Designing a minibinder against a fungal PBDC1 homolog

A phenylalanine on a strand of the target, met by side chains from two binder helices and the loop between them, is the landmark of this site. The target is the protein PBDC1 homolog from leotiomyceta, possibly a single domain of it, and the binder has 65 residues.

Target sequence: MSKPFNPEEAENLEDMEKQFAVKAVEHLMTYWAILEKVKGSQLRLTKQDDDIYNSFMEAFPDFDPAGTLVEDEMKSKAGKEKWRNWMMKWNKIDDFNFGTMIRTRADAEYDQDTTIFGVRMQFYAVEIARNRAGLNDWIYEKAQKASS

Starting binder: QSLKELIKEIIEYLEKLLEKNPNDKKKRLEIRFLIKIFESILKGKLDKEEEKMAIIFAKFFFKNQ

The predicted pose of the binder on its target:
């Protein structure tokens, strides 16, 4: 079924644009640039990283930061419900539900084949865990070699 | 004709646009984000709000080129 374009709906969706797309690209570019200059294992993403990490690992005890996120599992009814139940604890973080891209593996770059569309709170959970495990440090190391 | 076919055409255009912009990191990330979103629509993985955002982002992206 086609979605007819409606100018009034487009104007109302500018707020959604701020949540999902335009801010996501700027945020991801900033994050990547920081990882190129500072090892992820030494990086804090929020003022609440410790609480987020501990809560996430408690709610997702089988999460493996070195593993591969499976989009069909995350986007399934059960997967969405589990993520929502955890994310609602953090609804006072201003950008918790902004749209973003989440890499399926820590050793990938941002590309259409290696990402899942999600929200900022999922990004924080996954990337804090990856950073603490040192799994993003290769980005720094690669950037240092390119500068040499 | 169908919305699905239109989305496939948009993805093909975006893939060509990537090839034409090998050095613009911001534009390349915007294009990759759009491709992933439109592919997700084809696979039925996005809800209605996410689909609306994809259309708006595409509109702003092409308007500002």
């Amino acid at each position: 079924m086609s979605k007819p374009f409606n100018p009034e709906e487009a104007e109302n969706l500018e707020d959604m644009e701020k949540q999902f797309a335009v801010k996501a690209v700027e945020h991801l570019m900033t994050y990547w640039a920081i990882l190129e200059k500072v090892k992820g294992s030494q990086l804090r993403l929020t003022k609440q990283d410790d609480d987020i990490y501990n809560s996430f690992m408690e709610a997702f005890p089988d999460f493996d930061p070195a593993g591969t996120l499976v989009e069909d599992e995350m986007k399934s009814k059960a997967g969405k419900e589990k993520w929502r139940n955890w994310m609602m604890k953090w609804n006072k973080i201003d950008d918790f539900n902004f749209g973003t891209m989440i890499r399926t593996r820590a050793d990938a770059e941002y590309d259409q084949d290696t990402t899942i569309f999600g929200v900022r709170m999922q990004f924080y959970a996954v990337e804090i865990a990856r950073n603490r495990a040192g799994l993003n440090d290769w980005i720094y190391e690669k950037a240092q070699k390119a500068s040499s | 004709q169908s919305l699905k076919e239109l989305i496939k055409e948009i993805i093909e255009y975006l893939e060509k646009l990537l090839e034409k912009n090998p050095n613009d990191k911001k534009k390349r990330l915007e294009i990759r984000f759009l491709i992933k979103i439109f592919e997700s629509i084809l696979k039925g993985k996005l809800d209605k709000e996410e689909e609306k955002m994809a259309i708006i982002f595409a509109k702003f992206f092409f308007k500002n080129q």

That phenylalanine is the target's F117, and the binder's F33, I37, L46 and E50 all rest against it. Nearby, a target helix offers the nonpolar side chains F20, A21, V22, V25 and M29, while the target's acidic E71, D72 and D111 pair with basic residues of the binder.

Every structure and every change in binding here is computed, not measured. Each mutant is made from the best design so far, called the template, and is compared with it.

1. Here is the takeaway for E30->Q/K48->D: predicted binding holds steady. In binder helix 2, Q30 lies against the target's V25 just as E30 does, which suggests that this contact needs no charge. In helix 3, K48 only grazes the target's K3, and D48 has no lasting partner. The binder's F60 picks up a contact with the target's K18, but the starting design remains the template.

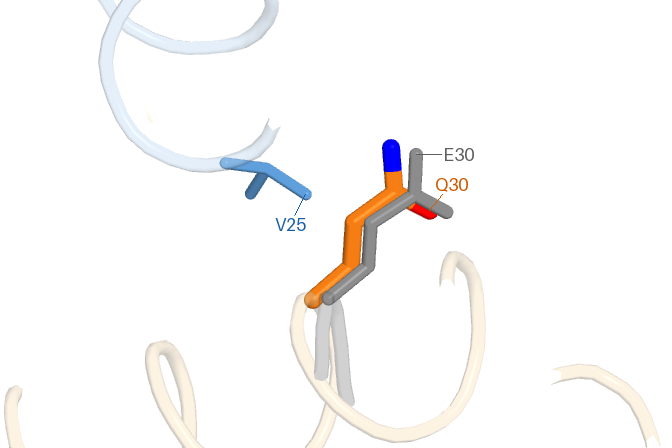
E30->Q beside the target's V25, with the old side chain in gray, the new one in orange and target residues in blue. Dashes in these pictures mark polar contacts in a single prediction; some don't hold up in repeat predictions, and the text doesn't count them.

2. The S40->N/E50->H mutant is predicted to underperform the template. In the template, S40 of helix 2 brushes the target's E71, and E50 of helix 3 rests on the target's F117. The mutant cannot be placed on the target with confidence, so its contacts are unknown and neither replacement can be singled out. Both are dropped.

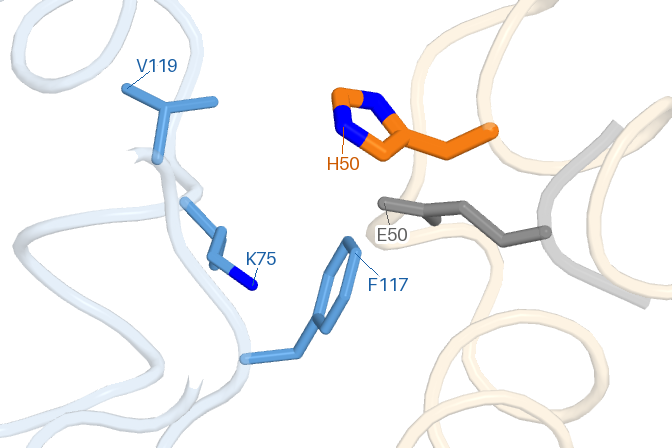
E50->H with the target's K75, F117 and V119.

3. The R32->E form of the binder is expected to grip the target less tightly. R32, in helix 2, lies against the target's D111 and forms a salt bridge with it. No reliable bound structure emerges for the mutant, but a likely explanation is that glutamate removes the bridge and brings two negative charges together. R32 stays.

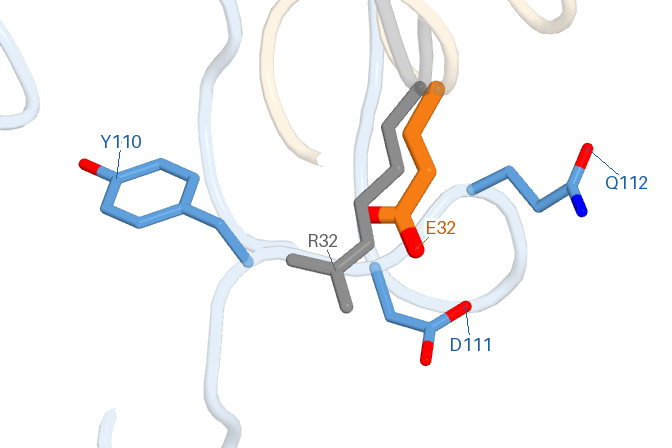
R32->E with the target's Y110, D111 and Q112.

4. For the I35->L/K45->Y mutant, predicted binding improves greatly. In helix 2, L35 meets the target's Q112 as I35 does. The visible change is in the loop after that helix, where K45 touches the target's E71 and forms salt bridges with E71 and D72. Y45 gives up those bridges, but lies against the target's E71, D72 and K75, hydrogen bonds to D72, and reaches K80 with a hydrogen bond from its backbone. A ring that covers the carbon stems of charged side chains while offering a hydroxyl plausibly suits this patch, although the pairing leaves the credit undivided. This mutant becomes the template.

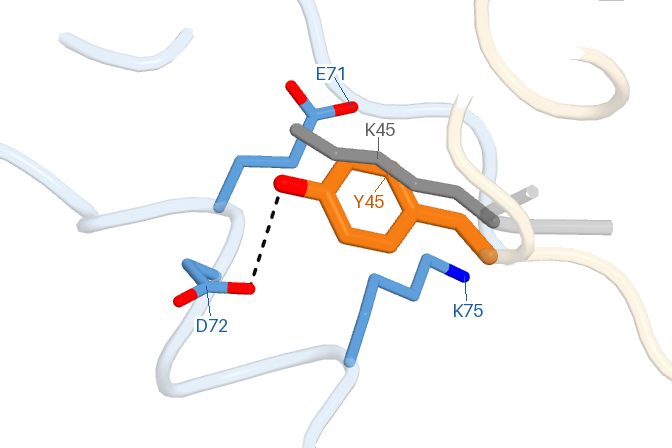
K45->Y with the target's E71, D72 and K75.

5. If the binder is edited by I56->M, it is predicted to bind about as strongly. I56, in helix 3, touches the target's E17, and the longer, more flexible methionine reaches F20 as well. Elsewhere the binder's F60 gains the target's A21, while its F33 loses the target's V25. These shifts may simply cancel, and the template is unchanged.

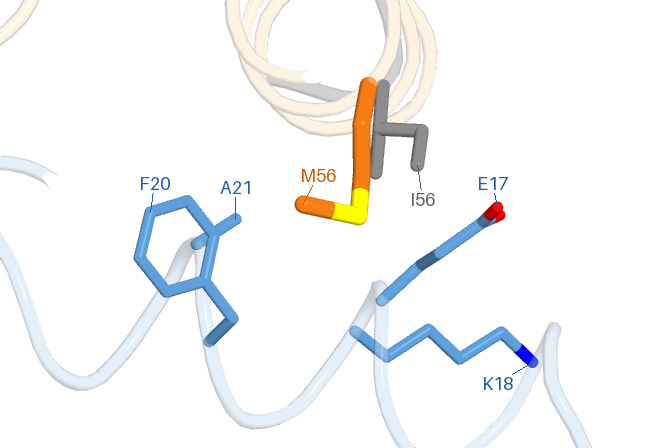
I56->M with the target's E17, K18, F20 and A21.

6. D47->Q, in the binder's loop, sharply weakens predicted binding. Both side chains only skim the target's K80, so the contacts do not explain the result. Aspartate just ahead of a helix often caps it, and D47 might steady the start of helix 3 in this way, or be attracted to the lysine from a distance. D47 is retained.

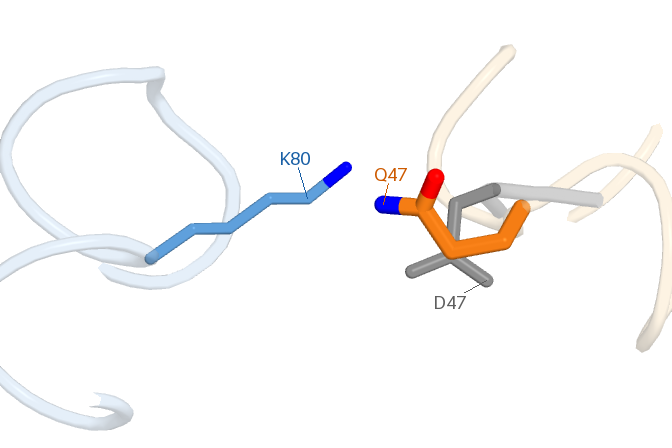
D47->Q with the target's K80.

7. The takeaway for E50->M is that predicted binding deteriorates badly. Methionine keeps the contact with the target's F117 and adds V119. The binder's K36 gains a hydrogen bond to the backbone of the target's Q112 but loses its contact with I116, and the binder's Y45 no longer lies against the target's D72. The target's K75 and K80 are close to this position, so the lost negative charge may matter more than the added nonpolar surface. That reading also fits the histidine in mutant 2. E50 stays.

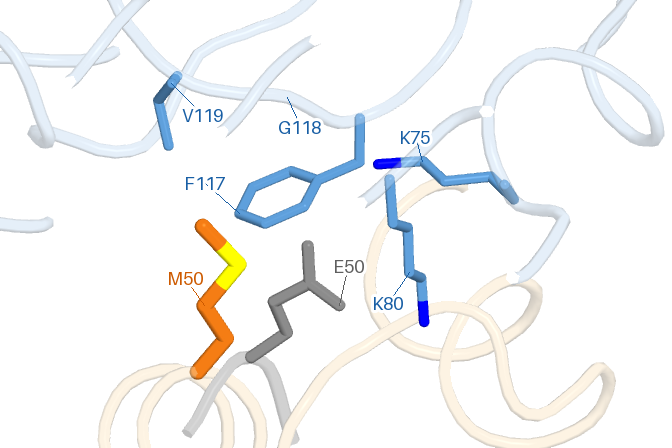
E50->M with the target's K75, K80, F117, G118 and V119.

8. The modelled binding of the I56->Y/F60->Y mutant parallels that of the template. Both positions are in helix 3. Y56 keeps the target's E17 and adds L13, and Y60 settles against the target's V22, where F60 has no stable partner. Against these gains, the binder's F33 loses the target's V25, and its Y45 loses the hydrogen bond to the target's D72. An even result for the pair does not show that each replacement is neutral. The template stands.

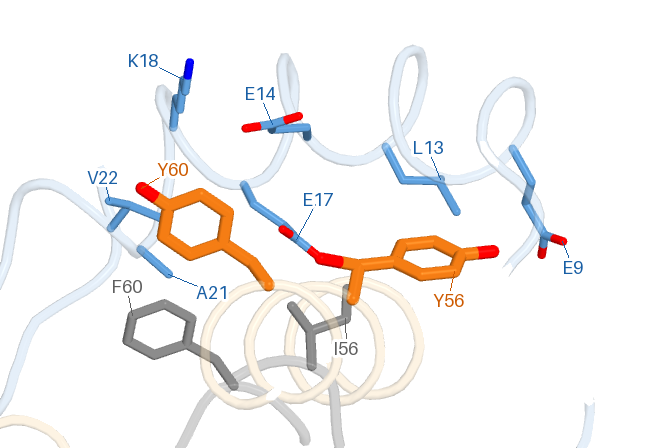
I56->Y/F60->Y with the target's E9, L13, E14, E17, K18, A21 and V22.

9. The L29->I/Y45->F form is predicted to grip the target far less tightly. L29, in helix 2, sits against the target's V25 and M29, whereas isoleucine, branched nearer the backbone, only grazes these two along with M101 and Y110. F45 keeps the contacts of the tyrosine ring and the backbone bond to the target's K80, but has no hydroxyl for D72. Either loss could matter, though mutant 8 loses the same hydrogen bond at no net cost, which cautions against blaming the hydroxyl alone. Neither replacement is kept.

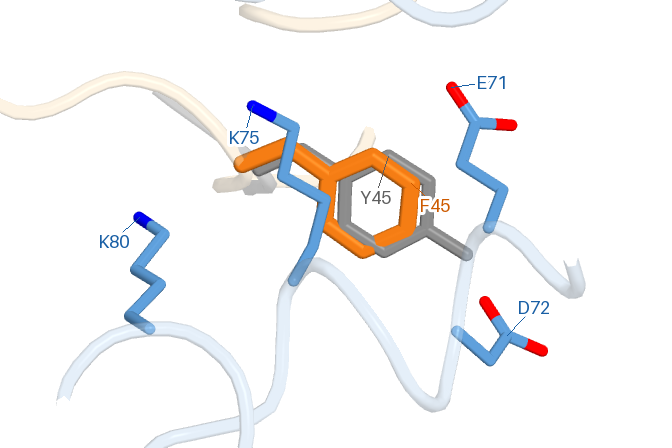
Y45->F with the target's E71, D72, K75 and K80.

10. For the K26->W/F57->D mutant, binding probably deteriorates, according to the prediction. In helix 2, W26 spreads over the target's V25, E26 and M29, but forfeits the salt bridge from K26 to E26. In helix 3, F57 rests on the target's A21, while D57 touches F20 and A21 and hydrogen bonds to their backbone. The binder's F33 gains the target's A21 and its F60 gains Q19, while its I56 loses E17. The broken bridge and the cost of shielding a carboxylate from water are both plausible causes. The pair is discarded.

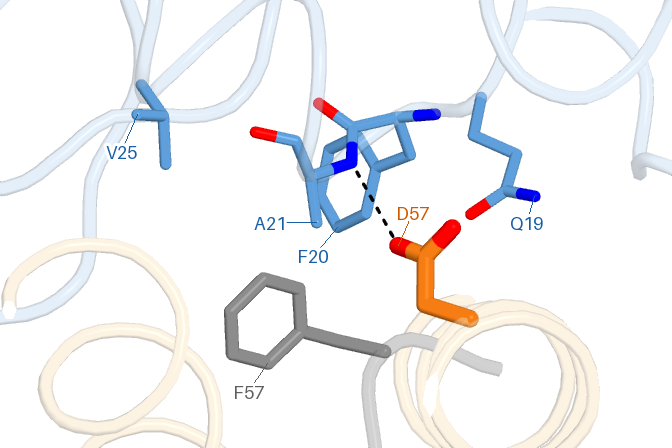
F57->D with the target's Q19, F20, A21 and V25.

11. Edited by F57->W, the binder is expected to bind less strongly. The larger ring reaches the target's F20 and F117 as well as A21, and the binder's K36 gains a hydrogen bond to the backbone of the target's Q112. The binder's F33, however, comes away from the target's V25. Tryptophan may be too bulky for the space, and touching more residues need not mean a better fit. F57 stays.

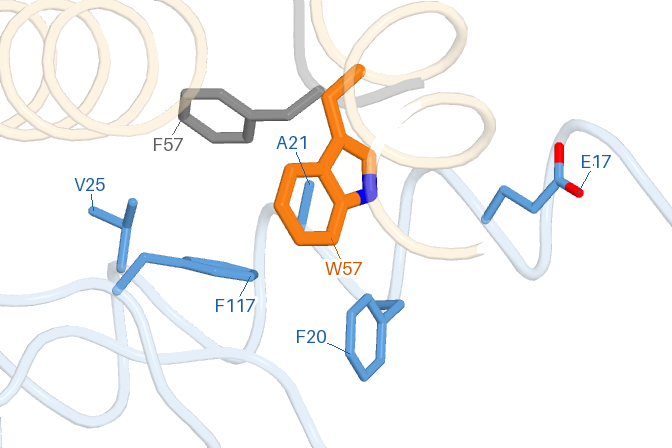
F57->W with the target's E17, F20, A21, V25 and F117.

12. K25->F/M53->K, spanning helices 2 and 3, weakens modelled binding. F25 makes real contact with the target's M29, which K25 only brushes. M53 lies against the target's F20, but K53 finds no lasting partner. The binder's L29 gains the target's L28, and its K36 again bonds to the backbone of the target's Q112. Trading a nonpolar contact for a charge that prefers water seems the likelier cause, though it is not tested alone. The template is unchanged.

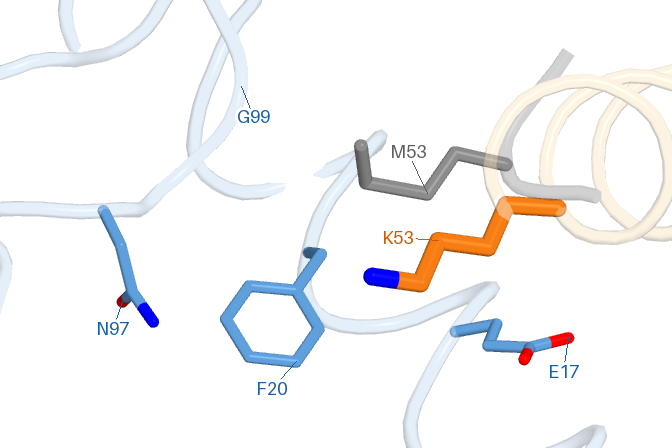
M53->K with the target's E17, F20, N97 and G99.

13. For R32->K/K63->R, the takeaway is that predicted binding improves. K32 preserves both the packing and the salt bridge with the target's D111, in keeping with the preference for positive charge suggested by mutant 3. Position 63, in helix 3, has no steady contact with either side chain. The binder's M53 gains the target's F98 and its F60 gains A21, which hints at slightly different seating, but the contacts do not reveal which replacement helps. Both enter the template.

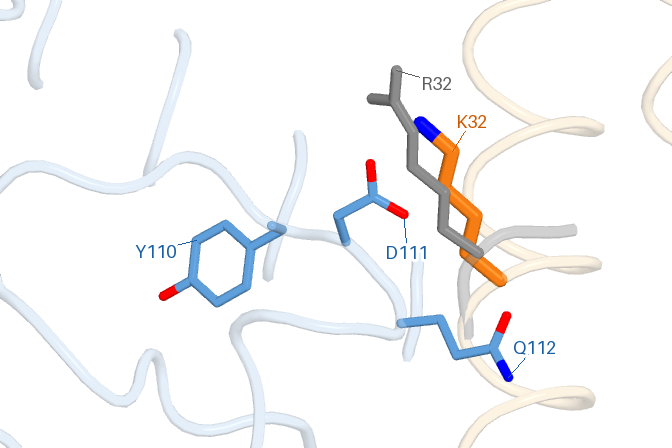
R32->K with the target's Y110, D111 and Q112.

14. In the prediction, the K26->P/K59->M mutant underperforms the template. P26 still touches the target's M29 but loses both the packing and the salt bridge with E26, and the binder's F33 loses the target's V25. Position 59, in helix 3, has no lasting contact before or after. Suspicion therefore falls on position 26, where mutant 10 gives up the same bridge, though neither mutant isolates it. The template stands.

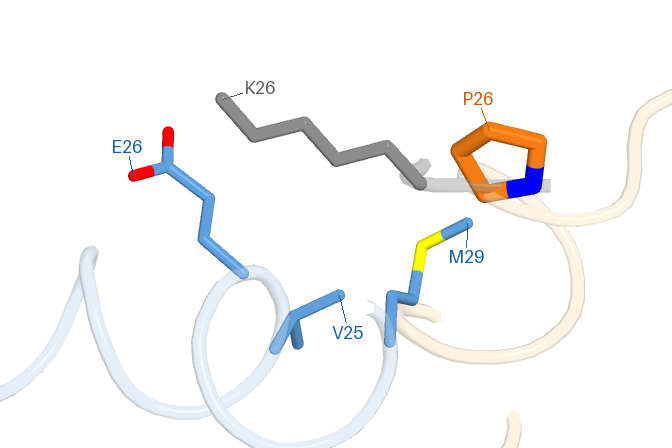
K26->P with the target's V25, E26 and M29.

15. The K26->S/L29->D form is expected to grip the target much less tightly. In the template, K26 pairs with the target's E26 and touches M29, while L29 rests on the target's V25 and M101. The mutant has no trustworthy bound structure, so any explanation is tentative. Serine cannot form the salt bridge, and aspartate would bring a charge to a nonpolar surface. Both replacements are dropped.

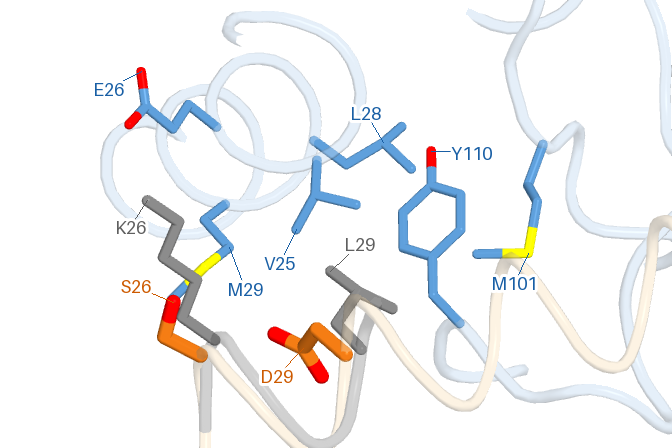
K26->S/L29->D laid onto the earlier design's pose, with the target's V25, E26, L28, M29, M101 and Y110.

16. For the F60->Y mutant, predicted binding improves. Tyrosine lies against the target's A21 and V22, as phenylalanine does in this template, so the contacts do not account for the gain. Perhaps the hydroxyl suits a ring that is partly exposed to water. In mutant 8 the same replacement brings no net benefit, but there it accompanies I56->Y on an earlier template. Here it is kept.

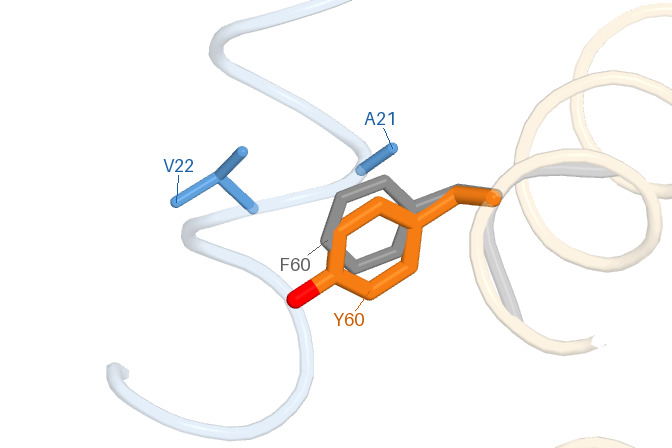
F60->Y with the target's A21 and V22.

The best design overall is mutant 16, which carries R32->K/I35->L/K45->Y/F60->Y/K63->R. It is predicted to bind far better than the starting design, and its interface is modelled with confidence.

Final binder: QSLKELIKEIIEYLEKLLEKNPNDKKKRLEIKFLLKIFESILKGYLDKEEEKMAIIFAKYFFRNQ

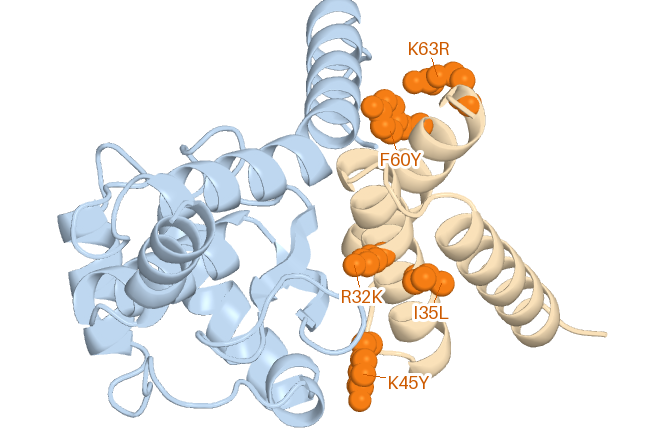
The whole final complex, with the target in pale blue, the binder in pale orange and the side chains that differ from the start as orange spheres.

What does this target want? The predictions favor a nonpolar center. The binder's F33, I37 and L46 gather on the target's F117, and its L29 covers the target's V25 and M101. From helix 3, M53, I56, F57 and Y60 line the target's surface from F20 to V25. Phenylalanine is preferred to tryptophan at 57 and tyrosine to phenylalanine at 60, while 56 tolerates methionine.

Around that center, the predictions favor matched charges. In the final model the binder's K26, K32, K36 and K52 pair with the target's E26, D111, E71 and E17, respectively, and its E50 pairs with the target's K75 and K80. In the loop they favor aspartate at 47 and, together with leucine at 35, tyrosine at 45 against the target's E71, D72 and K75.

The clearest things to avoid, by these predictions, are an acid at binder position 32, loss of the acid at 47 or 50, and extra bulk at 57. Paired replacements also warn, less directly, against charges at 29, 53 or 57 and against giving up the lysine at 26.